# Heavy-chain mutations in an antibody Fv modelled against a RelE/ParE toxin

## The starting interface

The starting design was an antibody Fv of 236 residues, set against a bacterial RelE/ParE family toxin from a type II toxin-antitoxin system.

Target sequence: MKRLPAFFYALPSGREPVRDWLKELSFEDRRAIGEDIKDVEFAWPIGLPLCRPLREGLWEVRSSLPQGRNARVIFCERDGRMILLHAFIKKSPKTPASDIELALKRMKDIA

Starting Fv sequence: VH: EVQLVESGGGLVQPGRSLRLSCTASGFLFRYYYVSWVRQAPGKGLEWVAEIKKKSDGYHTEYAESVKGRFTISRDDSKSIVYLQMNSLRTEDTALYYCTRVAVVPDDDTDLTLKRMDVWGKGTTVTVSS VL: DIQMTQSPSSVSASVGDRVTITCRASQSVDTLLNWYQQKPGKAPKLLIYAASRLHSGVPSRFSGSGSGTDFTLTISSLQPEDFASYFCQQSNSYPYTFGGGTKVEME

The predicted pose of the binder on its target:
Amino acid sequence: MKRLPAFFYALPSGREPVRDWLKELSFEDRRAIGEDIKDVEFAWPIGLPLCRPLREGLWEVRSSLPQGRNARVIFCERDGRMILLHAFIKKSPKTPASDIELALKRMKDIA
Amino acid sequence: EVQLVESGGGLVQPGRSLRLSCTASGFLFRYYYVSWVRQAPGKGLEWVAEIKKKSDGYHTEYAESVKGRFTISRDDSKSIVYLQMNSLRTEDTALYYCTRVAVVPDDDTDLTLKRMDVWGKGTTVTVSS
Amino acid sequence: DIQMTQSPSSVSASVGDRVTITCRASQSVDTLLNWYQQKPGKAPKLLIYAASRLHSGVPSRFSGSGSGTDFTLTISSLQPEDFASYFCQQSNSYPYTFGGGTKVEME
């Protein structure tokens, strides 16, 4: 049984940014990230190497992709659900503050 | 509880083979590398071999002293790592530890942090005529 | 291969003493240096990773410092359970290599 079933955050327009982002990926990348999200759903709560807390209730899923690339999916827990807020392929070692702030804004929009 | 349990050690003559097993439990095995580290009686620690996780291609690395003789493999469906040891020599005599290797790209640097954060109790291999 | 030279090879100390152990790499390993503790008849246990980061559950009296080639493990006030051997290990490049160990024993 899933401990934290995953759901896509939706903008007021109904658009789901993380769903759209996943659709733009290669099959191989989408499958790798999807398997990691599935593991979070069944194993939550869980930390490194799979998940890391960010701040203010945000978490990230940490995916290793082919050719040494790394993806991040930022989420929060709300009402027993894993809400997928924002996602990106890392370009630098640090998660950019702008990605964290965007996820925070979206998290607050759920309330 | 997070655990690694080694088995398969024993007394063998030089030139013979043994296969060690390491059974993992209590954690998501597929997210970790696994290394074997050995310790000869009264001696220090020597890294032997490592197998990477599936998402890193299951690639393997070996110490030069065992390359061509030892083969590391893993079965994620059973959470088991194997070390096939062929052409054993007296200098292979040691306590063999299975280790969980956490591999985490550091968000504060461009370095990848690796550390052996869980160790089994080891299994003894004695190679003697 | 990167050679790891640990000193001293042994130290005699009393409870409450400050103990300092050094580790030198034959070439730079950045901060990719771990410290392990091993008690007789037991498996090693991780103390410090990335030169200075304390592993979960390790008492704050343990600290690490250094980068490049020179590294230090410090026990600020030795406790009875700290009598053990200590090993550094670089994870910068394969093969991973360990220092020769430092035995901390009761005076």
């Amino acid at each position: 049984m899933k401990r934290l079933p995953a759901f896509f955050y939706a903008l007021p327009s109904g658009r789901e940014p993380v769903r759209d982002w996943l659709k733009e990926l290669s099959f191989e990348d989408r499958r790798a990230i999807g398997e990691d999200i599935k593991d979070v759903e069944f194993a939550w709560p869980i930390g490194l190497p799979l998940c890391r807390p960010l701040r203010e209730g945000l978490w990230e899923v940490r995916s290793s992709l082919p050719q040494g690339r790394n993806a991040r999916v930022i989420f929060c827990e709300r009402d027993g659900r894993m809400i997928l807020l924002h996602a990106f392929i890392k370009k630098s070692p640090k998660t950019p503050a702008s990605d964290i702030e965007l996820a925070l804004k979206r998290m607050k929009d759920i309330a | 509880e997070v655990q690694l349990v080694e088995s398969g050690g024993g007394l063998v003559q030089p030139g013979r083979s043994l296969r060690l097993s390491c059974t993992a439990s209590g954690f998501l095995f597929r997210y970790y590398y696994v290394s074997w580290v050995r310790q000869a009686p009264g001696k220090g620690l020597e890294w032997v071999a490592e197998i990477k996780k599936k998402s890193d291609g299951y690639h393997t690395e070996y110490a030069e002293s065992v390359k061509g003789r030892f083969t590391i493999s893993r079965d994620d469906s059973k959470s088991i790592v194997y070390l096939q040891m062929n052409s054993l020599r007296t200098e292979d005599t040691a306590l063999y530890y299975c280790t969980r290797v956490a591999v985490v790209p550091d968000d504060d640097t461009d370095l990848t942090l690796k550390r052996m954060d869980v160790w089994g109790k080891g299994t003894t291999v004695t190679v003697s005529s | 291969d990167i050679q790891m030279t640990q000193s001293p090879s042994s130290v005699s100390a009393s409870v409450g003493d400050r103990v300092t152990i050094t580790c030198r790499a034959s070439q730079s390993v950045d901060t990719l240096l771990n410290w392990y503790q091993q008690k007789p008849g037991k498996a090693p246990k991780l103390l410090i990773y990335a030169a200075s980061r304390l592993h979960s559950g390790v008492p704050s009296r343990f600290s690490g410092s250094g980068s490049g080639t020179d590294f230090t493990l410090t026990i600020s006030s030795l406790q009875p359970e700290d009598f053990a051997s200590y090993f550094c290990q670089q994870s910068n490049s394969y093969p991973y290599t360990f220092g020769g160990g430092t035995k901390v024993e009761m005076e």

Residues were numbered sequentially along each chain, not by an antibody convention. All structures and changes in binding were predicted by calculation, and none was checked experimentally.

The Fv met the toxin through its heavy chain. In CDR-H1, heavy Arg30 and Tyr31 faced an acidic helix bearing target Glu35, Asp36 and Asp39. Heavy Leu28, Tyr32 and Val104 lay against a hydrophobic loop spanning target Ile46 to Leu50, and heavy Lys53 in CDR-H2 hydrogen-bonded to target Ser64. From CDR-H3, heavy Asp107 reached a basic cluster of target Arg52, Arg62, Arg72 and Lys90.

Each candidate was made from, and compared with, the best design so far, called the template.

## The acidic helix and the rim near target Pro93

Heavy Arg30Gln replaced an arginine that formed salt bridges with target Asp36 and Asp39 and a hydrogen bond to the backbone of target Glu35. The candidate ranked worse. Glutamine offered only a hydrogen bond to target Asp39, and heavy Asp107 lost its salt bridge to target Arg72. A neutral amide was probably a poor substitute for a positive charge beside this helix.

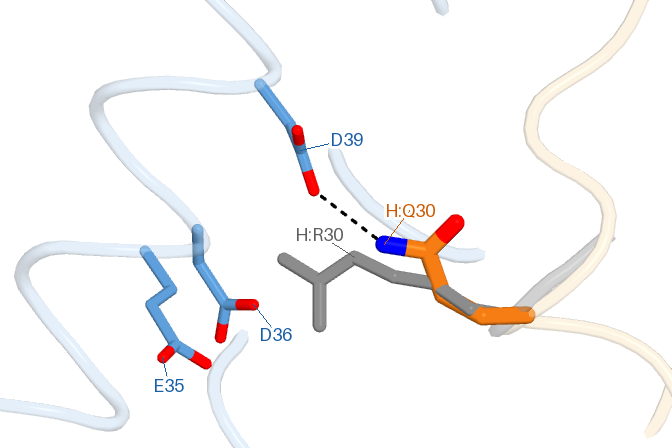
Heavy Arg30Gln beside target Glu35, Asp36 and Asp39, with the old side chain in gray, the new one in orange and target residues in blue. Here and below, any dashes link polar atoms that lie close in one sampled model; only those that persist from model to model count as bonds in the text.

Heavy Thr109Met altered a CDR-H3 residue that only grazed target Pro93. The calculation strongly disfavored it, and the Fv could not be placed reliably on the toxin. So slight a contact did not explain the result, although the small, branched threonine may have helped shape the loop.

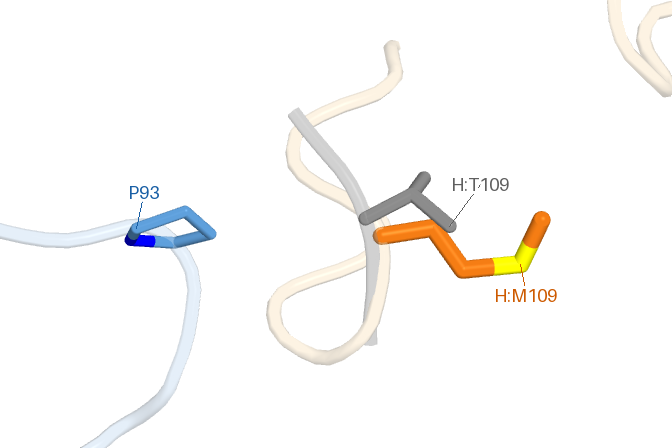
Heavy Thr109Met near target Pro93.

Heavy Arg30Pro removed the arginine that engaged target Glu35, Asp36 and Asp39. This candidate ranked below the template. Proline made no lasting contact with the toxin, and the bridge from heavy Asp107 to target Arg72 was again absent. Heavy Lys54 gained a salt bridge to target Glu35, which apparently could not make up for the lost pairing with the aspartates.

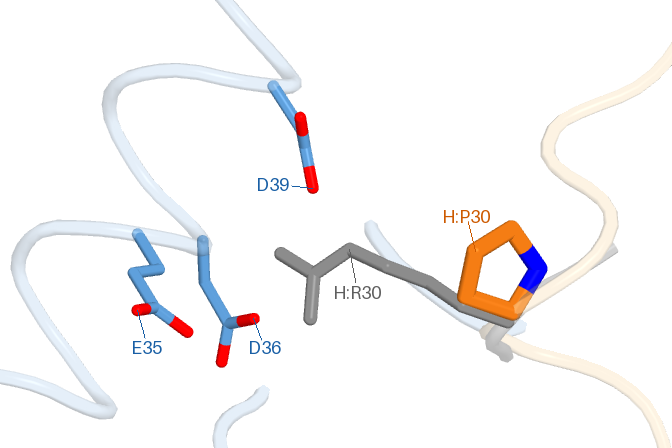
Heavy Arg30Pro with target Glu35, Asp36 and Asp39.

## CDR-H3 and the basic cluster

Heavy Val103Ile added a carbon to a side chain in marginal contact with target Pro49. It was disfavored by the calculation. Isoleucine touched that proline just as lightly, so the contacts gave no reason for the decline.

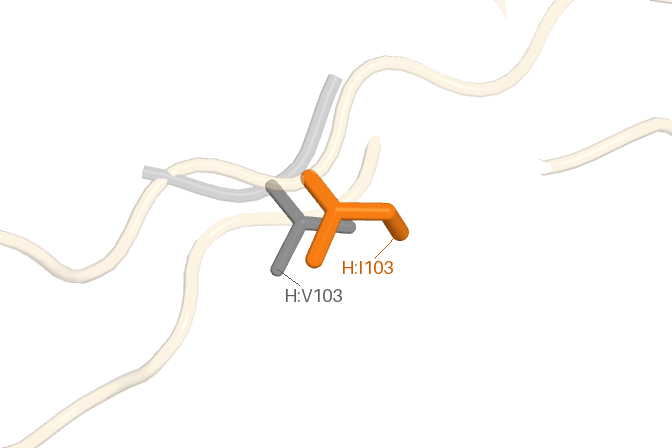
Heavy Val103Ile, with no target residue near enough to be drawn.

Heavy Pro105Asp changed a residue whose backbone hydrogen-bonded to target Arg62. The candidate ranked better and became the template. The backbone bond persisted, while heavy Asp107 lost its bridge to target Arg72, so no new contact accounted for the gain. An added negative charge may have suited the basic surroundings, or removing the proline ring may have relaxed the loop.

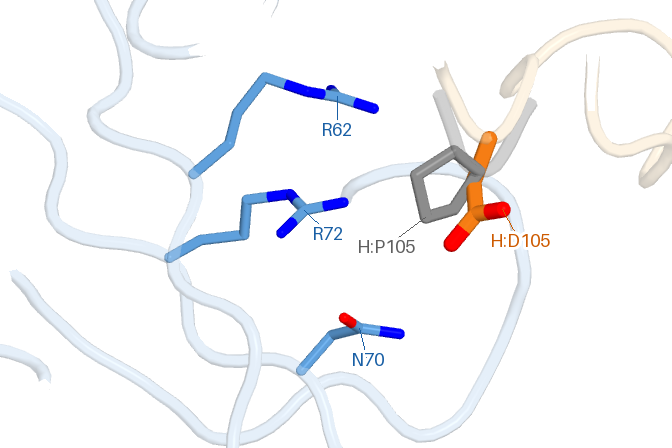
Heavy Pro105Asp among target Arg62, Asn70 and Arg72.

Heavy Val103Ile was then tried on the template carrying heavy Asp105, where the valine still only brushed target Pro49. Once more it ranked worse. Isoleucine added no contact of its own; heavy Arg30 gained a salt bridge to target Glu35, but heavy Val104 came away from target Leu48. In both backgrounds, the extra bulk may have subtly disturbed CDR-H3.

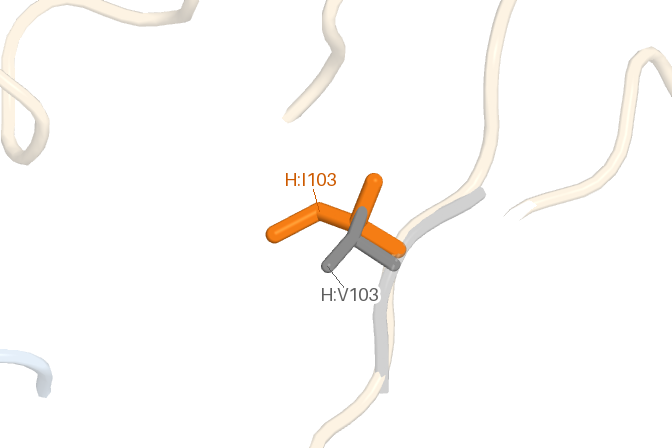
Heavy Val103Ile, with no target residue within drawing range.

Heavy Asp107Leu replaced an aspartate that formed salt bridges with target Arg52, Arg62 and Lys90, rested on target Lys94 and lay near the like-charged target Glu60. The candidate ranked far worse. No dependable bound arrangement emerged, plausibly because a hydrocarbon side chain left the basic cluster without its countercharge.

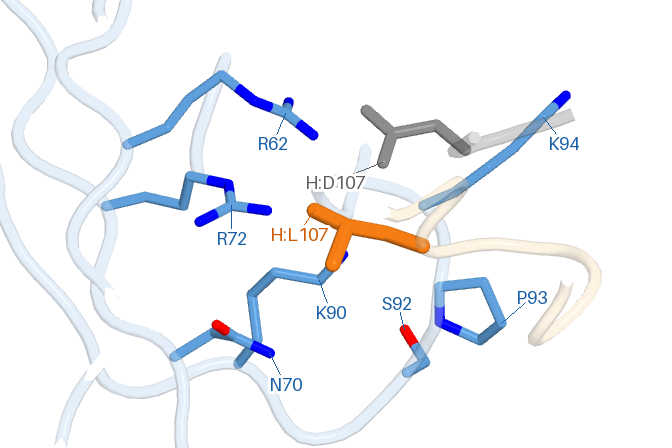
Heavy Asp107Leu laid onto the template's pose, with nearby target residues including Arg62, Arg72, Lys90 and Lys94.

## Between the acidic helix and the hydrophobic loop

Heavy Tyr31Phe removed the hydroxyl from a tyrosine that hydrogen-bonded to target Asp36 and Asp39 and lay against both, as well as target Leu50. The mutation was heavily disfavored. The modelled complex was too uncertain for contacts to be assigned. Because the ring was retained, the result suggested that the hydroxyl's hydrogen bonds helped hold CDR-H1 on the helix.

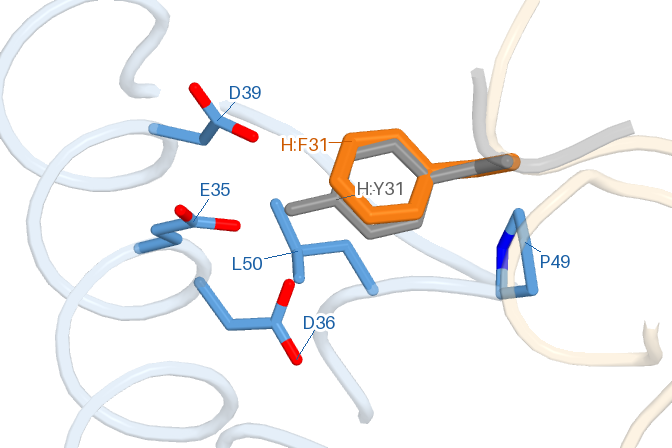
Heavy Tyr31Phe with target Glu35, Asp36, Asp39, Pro49 and Leu50.

Heavy Ala102Met lengthened a CDR-H3 side chain that had no consistent contact with the toxin. This candidate ranked far better and was carried forward as the template. Methionine settled against target Leu48, and heavy Leu28 gained a contact with target Asp39. The flexible, nonpolar side chain probably covered hydrophobic surface that alanine was too short to reach.

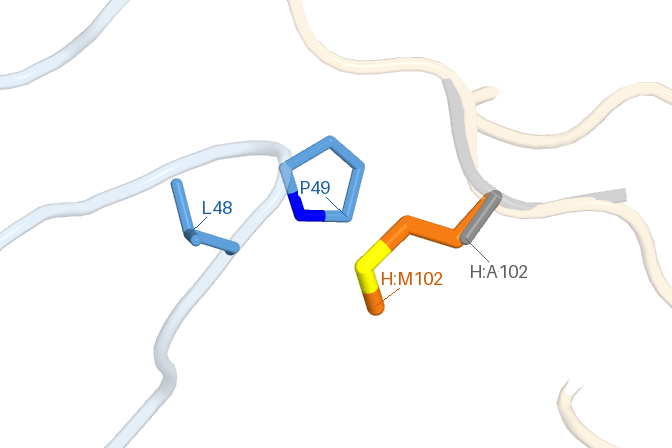
Heavy Ala102Met beside target Leu48 and Pro49.

Heavy Tyr31Lys put a positive charge in place of the tyrosine that bonded to target Asp36 and Asp39 and leaned on target Leu50. It ranked far below the template. Lysine formed a salt bridge with target Asp36 and still touched Leu50 but no longer engaged Asp39, while heavy Asp105 gained a hydrogen bond to target Asn70. Taken with the phenylalanine result, this implied that the site called for a ring presenting a hydroxyl to both aspartates, which charge alone could not replace.

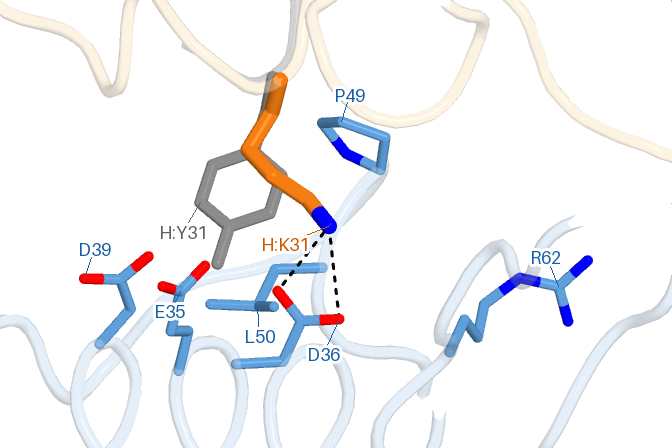
Heavy Tyr31Lys amid target residues including Asp36, Asp39 and Leu50.

## The basic cluster and the flanking loops

Heavy Asp107Glu extended the acidic side chain that paired with target Arg52, Arg62 and Lys90. The ranking was essentially unchanged, and the template was kept. Glutamate bridged to target Arg52, Arg72 and Lys90, trading one arginine for another, and remained close to target Glu60. Set against the leucine result, this suggested that negative charge mattered more than exact length.

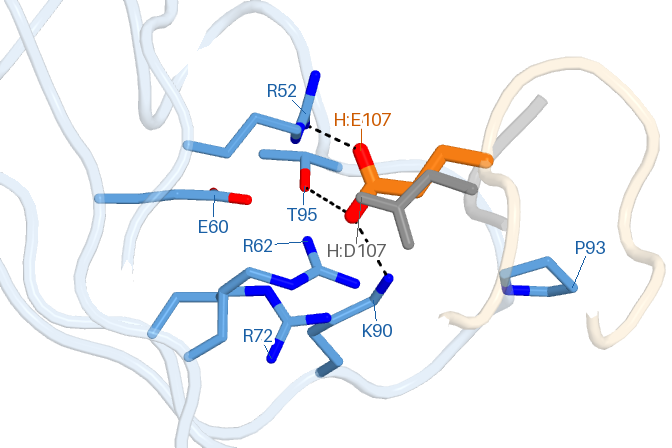
Heavy Asp107Glu with target residues including Arg52, Glu60, Arg62, Arg72 and Lys90.

Heavy Leu28His exchanged a CDR-H1 leucine nestled against target Asp39 and Ile46. The calculation disfavored it by a wide margin. Histidine kept only the contact with target Ile46, although heavy Lys53 and Ser55 picked up contacts with target Ser64. A flat, polar ring likely fitted this edge of the hydrophobic loop less well than an aliphatic side chain.

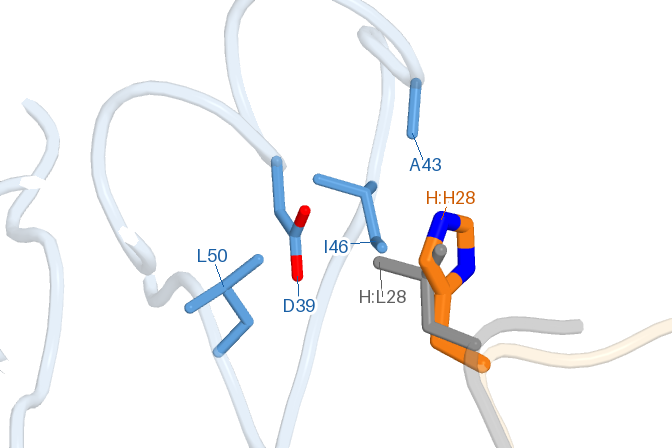
Heavy Leu28His near target Asp39, Ala43, Ile46 and Leu50.

Heavy Asp110Tyr placed an aromatic ring where a CDR-H3 aspartate rested on target Pro93. The candidate ranked much worse. Tyrosine touched both target Pro93 and Lys94, while heavy Leu28 parted from target Asp39. The broader local contact did not explain the outcome; losing a negative charge near target Lys94, or crowding the loop, may have outweighed it.

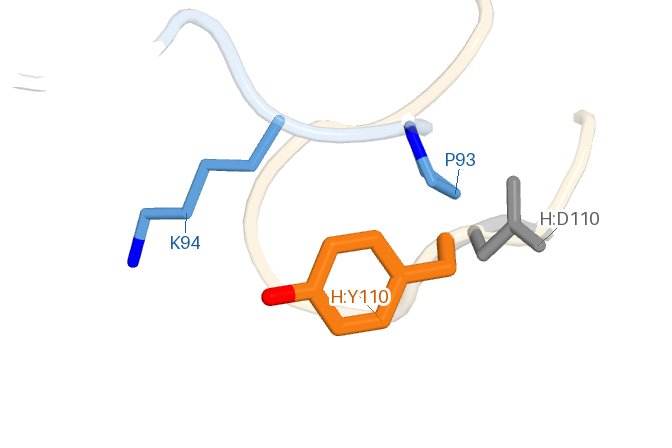
Heavy Asp110Tyr beside target Pro93 and Lys94.

## CDR-H1 on the acidic helix

Heavy Arg30Val substituted a short nonpolar residue for the arginine linked to target Glu35, Asp36 and Asp39. It ranked worse than the template. Valine held no stable contact with the toxin, and heavy Leu28 lost touch with target Asp39. As with glutamine and proline, the missing salt bridges were the likely cause.

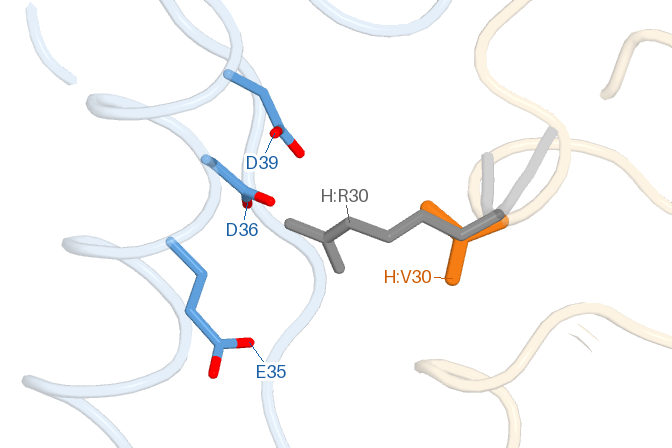
Heavy Arg30Val with target Glu35, Asp36 and Asp39.

## The interface as a whole

The best design carried heavy Pro105Asp + Ala102Met. It ranked far better than the starting Fv, and its interface was predicted with confidence.

Final Fv sequence: VH: EVQLVESGGGLVQPGRSLRLSCTASGFLFRYYYVSWVRQAPGKGLEWVAEIKKKSDGYHTEYAESVKGRFTISRDDSKSIVYLQMNSLRTEDTALYYCTRVMVVDDDDTDLTLKRMDVWGKGTTVTVSS VL: DIQMTQSPSSVSASVGDRVTITCRASQSVDTLLNWYQQKPGKAPKLLIYAASRLHSGVPSRFSGSGSGTDFTLTISSLQPEDFASYFCQQSNSYPYTFGGGTKVEME

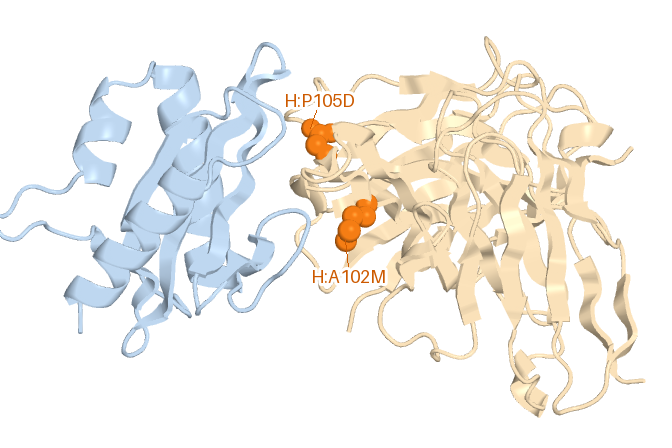
The whole final complex, with the target in pale blue, the Fv in pale orange and the side chains of heavy Pro105Asp + Ala102Met as orange spheres.

The predictions favored a binder that matched three distinct surfaces of the toxin. At the acidic helix, they preferred the long, positive side chain of heavy Arg30 and the hydroxyl-bearing ring of heavy Tyr31. At the hydrophobic loop, they favored nonpolar side chains with enough reach, namely heavy Leu28 on target Ile46 and heavy Met102 on target Leu48; heavy Tyr32 and Val104 also lay there but were not varied. At the basic cluster, they favored a carboxylate at heavy position 107, either aspartate or glutamate, and aspartate over proline at heavy position 105.

By the same predictions, the changes to avoid were removing the charge from heavy Arg30 or Asp107, replacing heavy Tyr31 even with phenylalanine or lysine, and putting a polar ring at heavy Leu28. Added size was favored where it reached hydrophobic surface from heavy position 102, but the larger residues tried at heavy Val103, Thr109 and Asp110 were all disfavored.